Engineer: The target is an SCP2 domain-containing protein from Alphaproteobacteria: MADLASLVEAIRDRAEALSELGYKVRFDLSDTGEAILLDATGGSVEVGEGTGEADAVLKLSTDTLDKLISGRIGPMMAFSTGRLKVEGSQGVALKLAGLLDKD

The starting design is an 82-residue minibinder: SALERRKNELFERLGVAMGAEIRTVQAARAAGLSPDSPGVRAIKEKIRKEFLEAYEELKVLIAGDPFLTKFIDDMRRELDSM

Structure prediction before any mutation:
């Protein structure tokens, strides 16, 4: 059972892997209506609660995001089963999901 | 851009096809049917054709991206194993 703060911190723990992304991505949490904004455009990664413009938007539940980060579901399976929906760049979104899944 | 929209369309088609295959196999299992039974095979062949059409075009469009290439190759491998 994951809350927003723990999800934000889990993503921040992946900052080194995410620094290669080079894009801004938003997670829209479908079950709570909350959002997480990840900005990897500046050579470092800034992650925080909140909304904003992004190159890609990942729409998923808090449970799905938690499972993705913990490796309990892969990005392919989440995408193929409709647990992960994407707006904007599919390539950016799927790259991010893959980077999160690594450990 | 038109290129980005086309890539997004093709990714969506791969996901739809993969989801359809997963549901087909699950429905066959629930009905006590082999995934190799003639009716199930016919449905899977249609899905696999649709997947491969999108896959081949998308593979060309993302050829400079090793991560995305591996992603769709893994999807194809998973589809083939079902």
């Amino acid at each position: 059972m994951a809350d927003l703060a723990s999800l934000v911190e889990a993503i921040r723990d992946r900052a080194e892997a995410l620094s290669e992304l080079g894009y801004k991505v938003r997670f829209d949490l479908s079950d709570t209506g909350e959002a997480i904004l990840l900005d990897a455009t500046g050579g470092s990664v800034e992650v925080g609660e909140g909304t904003g413009e992004a190159d890609a938007v990942l729409k998923l539940s808090t449970d799905t995001l938690d499972k993705l980060i913990s490796g309990r579901i892969g990005p392919m399976m989440a995408f193929s089963t409709g647990r992960l929906k994407v707006e904007g760049s599919q390539g950016v979104a799927l790259k991010l999901a893959g980077l999160l899944d690594k450990d | 851009s038109a290129l980005e929209r086309r890539k997004n369309e093709l990714f969506e088609r791969l996901g739809v096809a993969m989801g359809a295959e997963i549901r087909t196999v699950q429905a066959a299992r629930a009905a006590g049917l082999s995934p190799d039974s003639p009716g199930v095979r016919a449905i899977k062949e249609k899905i696999r054709k649709e997947f491969l059409e999108a896959y081949e075009e998308l593979k060309v469009l993302i050829a400079g991206d090793p991560f995305l290439t591996k992603f769709i190759d893994d999807m194809r491998r998973e589809l083939d194993s079902m």

Where do they meet?

Analyst: Every structure and binding effect here is computed, not measured in a laboratory. On binder helix 1, N8 hydrogen-bonds to the backbone of target G88 and Q90, F11 lies against target Q90 and L94, and M18 and I22 meet target S80 and M77, respectively. Binder loop residue D65 forms a salt bridge with target K95. From binder helix 3, F67, L68, F71, M75 and E78 cover target P75, M76, G91, L94, K95 and G98.

Engineer: How would the binder replacements L68T+F71W change the interaction?

Analyst: They are predicted to weaken it greatly. Binder L68 rests on target G91, while F71 fits against target P75, M76 and L94. The variant has no reliable placement. Threonine may offer too little nonpolar surface, or tryptophan too much bulk.

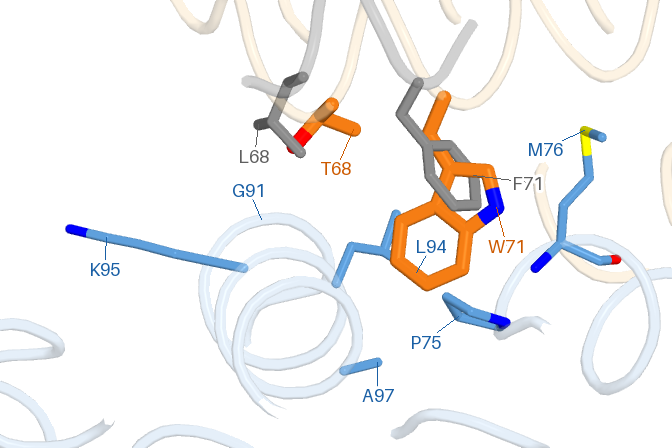
L68T+F71W near target P75, M76, G91 and L94, with old side chains gray, new ones orange and target residues blue. In every panel, a dashed line is a polar contact in that particular model; only those that persist from model to model count as bonds in the text.

Engineer: F71V+D74V: good idea or bad idea for binding?

Analyst: Bad idea; predicted binding drops sharply. On helix 3, D74 only grazes target M76, whereas F71 covers a hydrophobic patch. Valine may be too short to replace that ring, though the new contacts are uncertain.

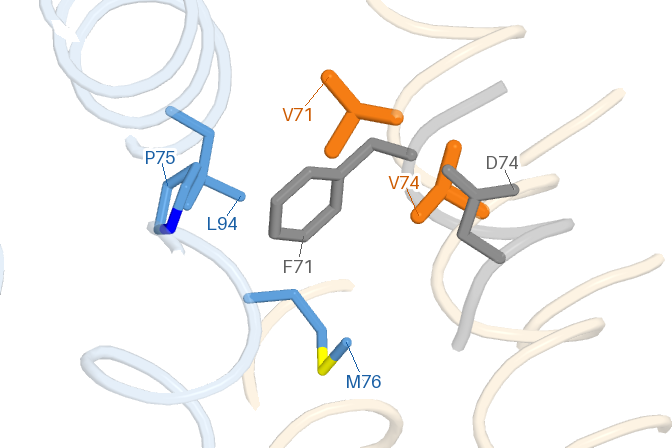
F71V+D74V beside target P75, M76 and L94.

Engineer: What happens to binding with E4Q+G15V?

Analyst: Modelled binding decreases. On helix 1, position 4 stays marginal, near target S89. G15 skims target F79 and S80, and valine settles against F79. Binder F11 and F71 also gain that ring, and L68 gains target L94, so the contacts don't explain the decline.

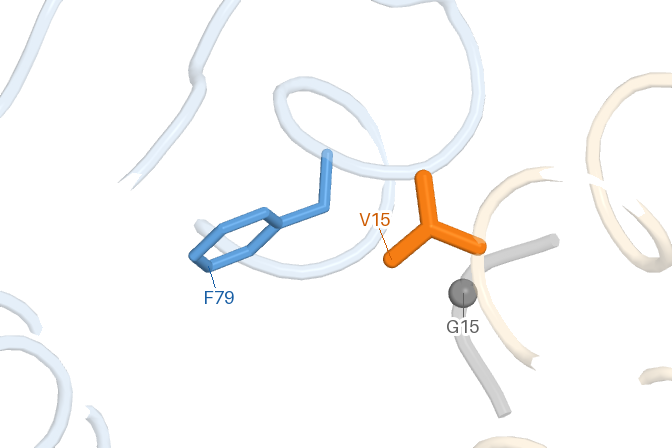
G15V beside target F79.

Engineer: Does E4D+L68G leave binding intact?

Analyst: No, it is expected to impair binding. The variant's pose is uncertain, but glycine removes the side chain resting on target G91 and may loosen helix 3. Shortening E4 near target S89 could also contribute.

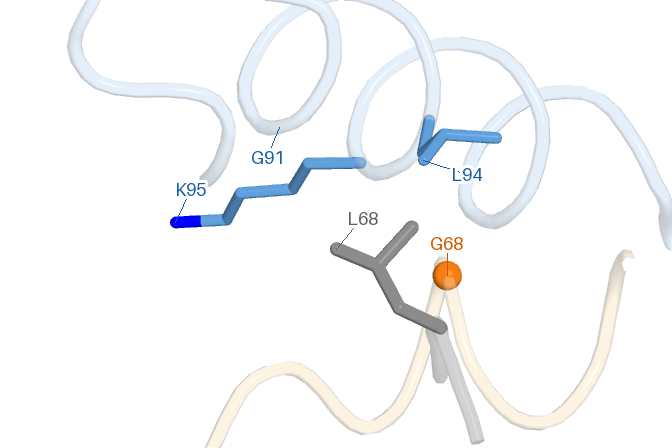
L68G near target G91, L94 and K95.

Engineer: Is D74G+E78D expected to enhance or reduce affinity?

Analyst: It is expected to reduce it. Binder E78 leans on target M76, which D74 just brushes. No dependable arrangement emerges afterward; aspartate may lose that contact, or glycine may destabilize helix 3.

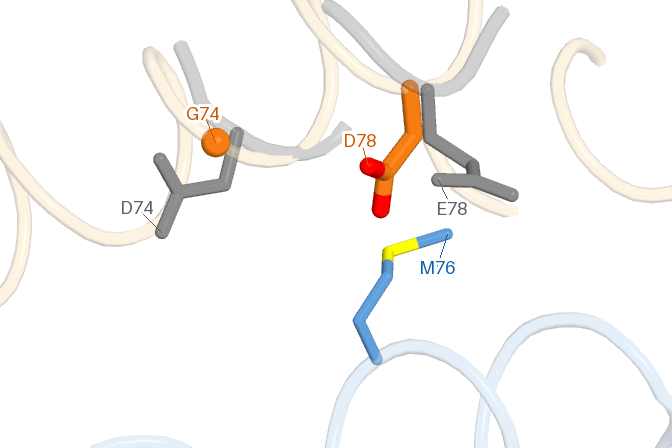
D74G+E78D beside target M76.

Engineer: Is E4M+F67I a stronger binder than the best design so far?

Analyst: No, it is predicted to be about equivalent, so the starting design stays. Binder M4 makes fuller contact with target S89, and F11 gains target G91. Position 67 keeps target K95 but trades L94 and G98 for L99. Gains and losses may cancel.

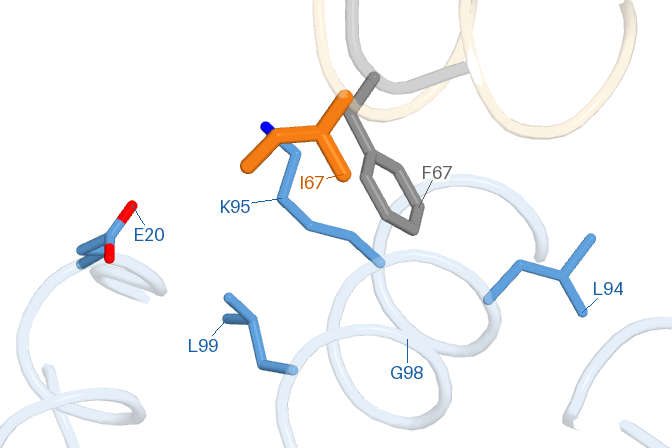
F67I among target L94, K95, G98 and L99.

Engineer: How would E4A+F67M change the interaction?

Analyst: It would weaken it, as modelled. Like isoleucine, binder M67 meets target K95 and L99 while giving up L94 and G98. This time A4 has no lasting contact, so perhaps nothing offsets the lost ring.

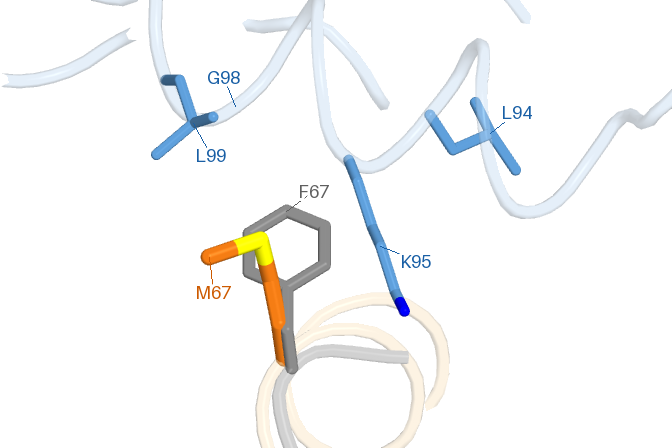
F67M among target L94, K95, G98 and L99.

Engineer: Is I22Q+F71N a good or bad idea?

Analyst: Bad; computed binding falls steeply. Binder I22 on target M77 and F71 on target P75, M76 and L94 are nonpolar pairings. Amides are costly to bury without hydrogen-bond partners, a plausible cause, although the variant cannot be placed reliably.

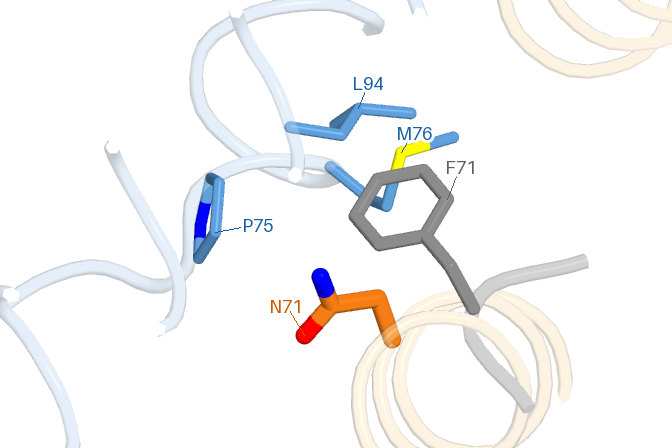
F71N near target P75, M76 and L94.

Engineer: Suppose N8L+F67E goes in. What happens?

Analyst: Predicted binding decreases greatly, and the pose is unresolved. Leucine cannot reproduce N8's side-chain hydrogen bonds to the backbone of target G88 and Q90. Glutamate puts a charge where F67 covers target L94 and G98, which may be costly even with target K95 nearby.

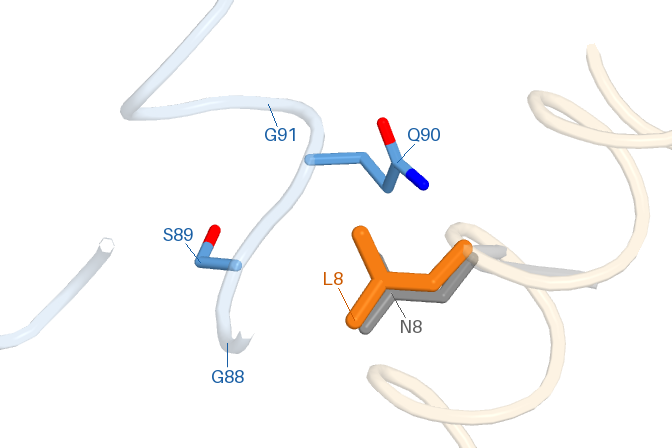
N8L, with the variant laid onto the earlier design's pose, near target G88, S89, Q90 and G91.

Engineer: Does binding survive E4Q+M18Q intact?

Analyst: No, it is predicted to suffer. Binder M18 rests against target S80, and the similarly sized but polar glutamine may suit that spot less. The new contacts are unclear, and E4Q, also present in an earlier losing round, may share the blame.

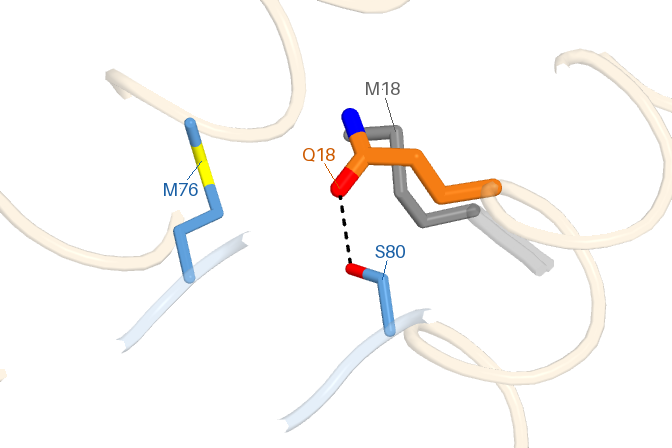
M18Q near target M76 and S80.

Engineer: Should M18L+A31S enhance or reduce affinity?

Analyst: It is expected to enhance it, making this the best design so far. Binder L18 keeps target S80 and adds M76, while position 31, also on helix 1, has no steady contact before or after. Leucine's compact hydrophobic shape may fit better, but its effect isn't isolated.

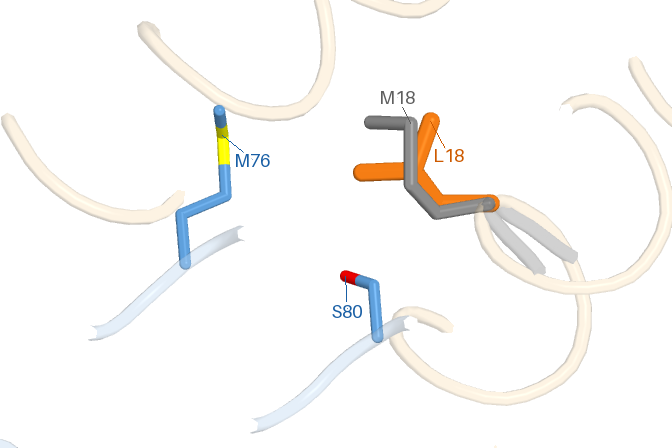
M18L beside target M76 and S80.

Engineer: Does adding G15R+E78T give a stronger binder than that?

Analyst: Yes, stronger by prediction, and both carry forward. Binder R15 lies against target F79 and S80, which glycine hardly reaches; arginine's long chain and flat charged tip can suit an aromatic ring. T78 retains target M76. Binder F71 and M75 gain target F79, while L18 loses its packing against target M76, and I22 against M77.

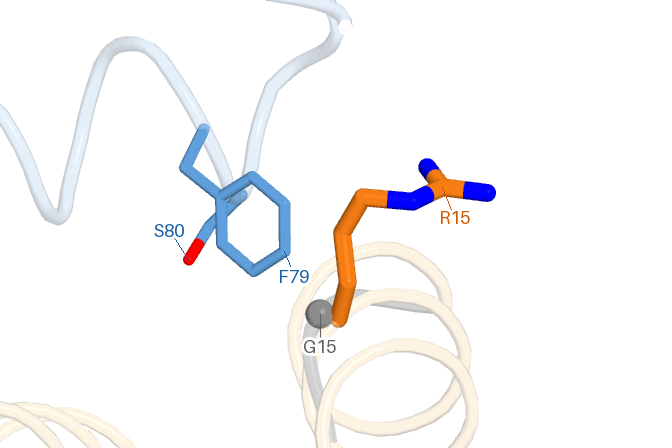
G15R beside target F79 and S80.

Engineer: How would F11L+V16A change the interaction?

Analyst: It is predicted to strengthen it greatly, and both replacements are kept. Binder position 11 holds target L94 and exchanges Q90 for F79, a more hydrophobic partner. Position 16 on helix 1 has no steady contact either way. The smaller leucine may seat the helix better, even though binder N8 loses its hydrogen bond to target Q90, D65 its salt bridge to K95, and L68 its contact with G91.

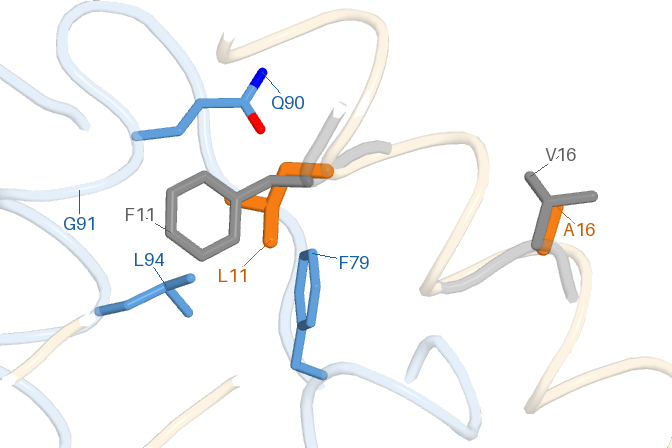
F11L+V16A with target F79, Q90, G91 and L94.

Engineer: E12R+R15G: good idea or bad?

Analyst: Bad; modelled binding drops. Glycine gives up R15's packing against target F79 and S80. One helical turn away, where E12 has no lasting contact, R12 only brushes target F79 and Q90, apparently a poor substitute. Binder L18 regains target M76, but F67 loses target G98.

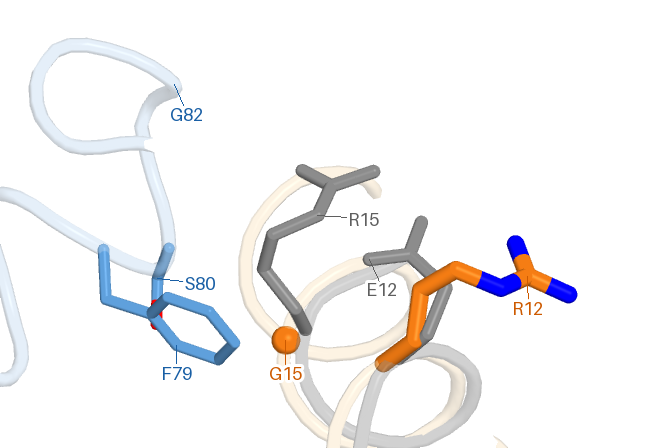
E12R+R15G near target F79, S80 and G82.

Engineer: What happens if I introduce L11F+T78E?

Analyst: Binding is predicted to decrease sharply. Binder F11 returns from target F79 to Q90, and position 78 still meets target M76. Binder N8 recovers its Q90 hydrogen bond and L68 its G91 contact, without rescuing the design. Since A16 remains, this suggests L11 matters to the earlier gain, though T78E may contribute here.

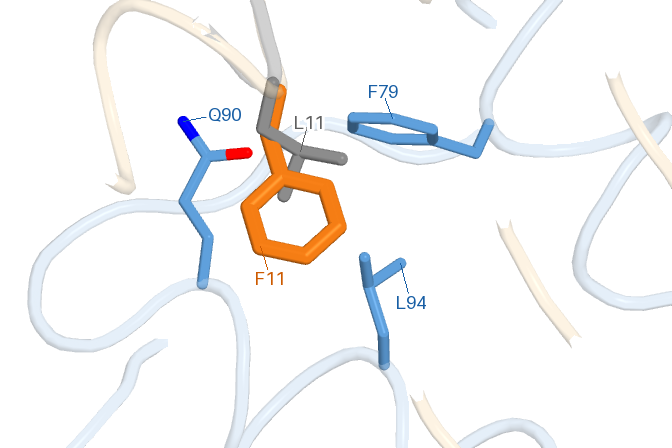
L11F near target F79, Q90 and L94.

Engineer: Does R15F+I22T leave binding intact?

Analyst: No, computed binding is badly impaired, with no trustworthy pose. A rigid ring may not follow arginine's path along target F79 and S80. Binder I22 by now only skims target M77, S80 and T81, but threonine could still unsettle helix 1.

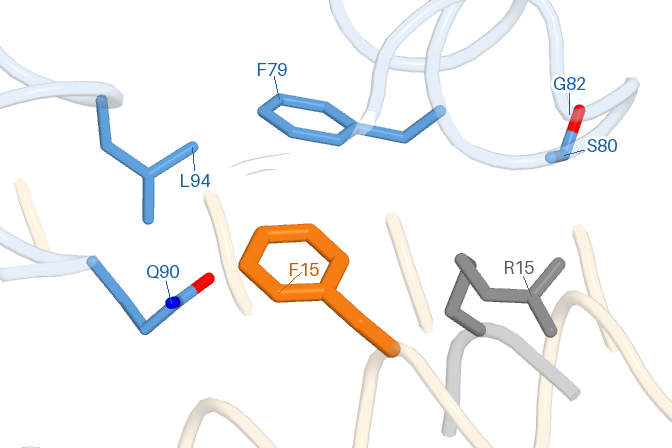
R15F near target F79, S80, Q90 and L94.

Engineer: Which design comes out best overall?

Analyst: The one carrying F11L+G15R+V16A+M18L+A31S+E78T, with a confidently modelled interface and far better predicted binding than the start: SALERRKNELLERLRAALGAEIRTVQAARASGLSPDSPGVRAIKEKIRKEFLEAYEELKVLIAGDPFLTKFIDDMRRTLDSM

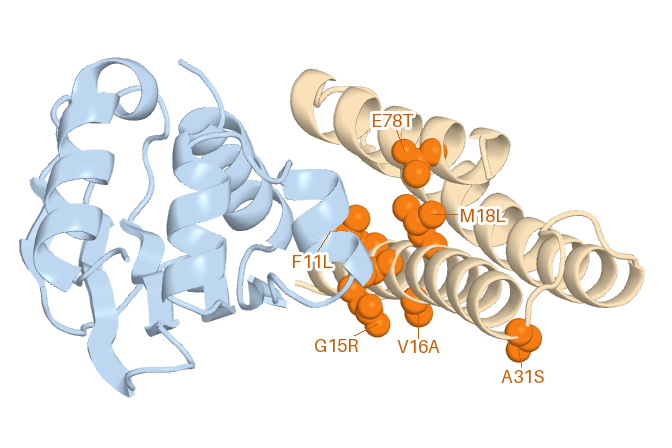
The whole final complex, with the target pale blue, the binder pale orange and side chains that differ from the start as orange spheres.

Engineer: What does this target want from a binder?

Analyst: The predictions favor close packing over target M76, F79 and L94. On binder helix 1, that means leucine at 11 against target F79 and L94, arginine at 15 along F79 and S80, and leucine at 18 on S80, with N8 hydrogen-bonding to the target's G88 backbone. On helix 3, they favor phenylalanine at 71, methionine at 75 and threonine at 78 around target M76, plus a hydrophobic residue at 67: phenylalanine, or isoleucine when paired with M4.

Because the replacements come in pairs, each preference is an inference. The predictions argue against resizing F71, putting polar groups at 18, 67 or 71, shrinking L68, adding glycine to helix 3, and placing phenylalanine at 11 or 15. Surrounding target F79 with side chains that fit appears to matter more than preserving every hydrogen bond or salt bridge.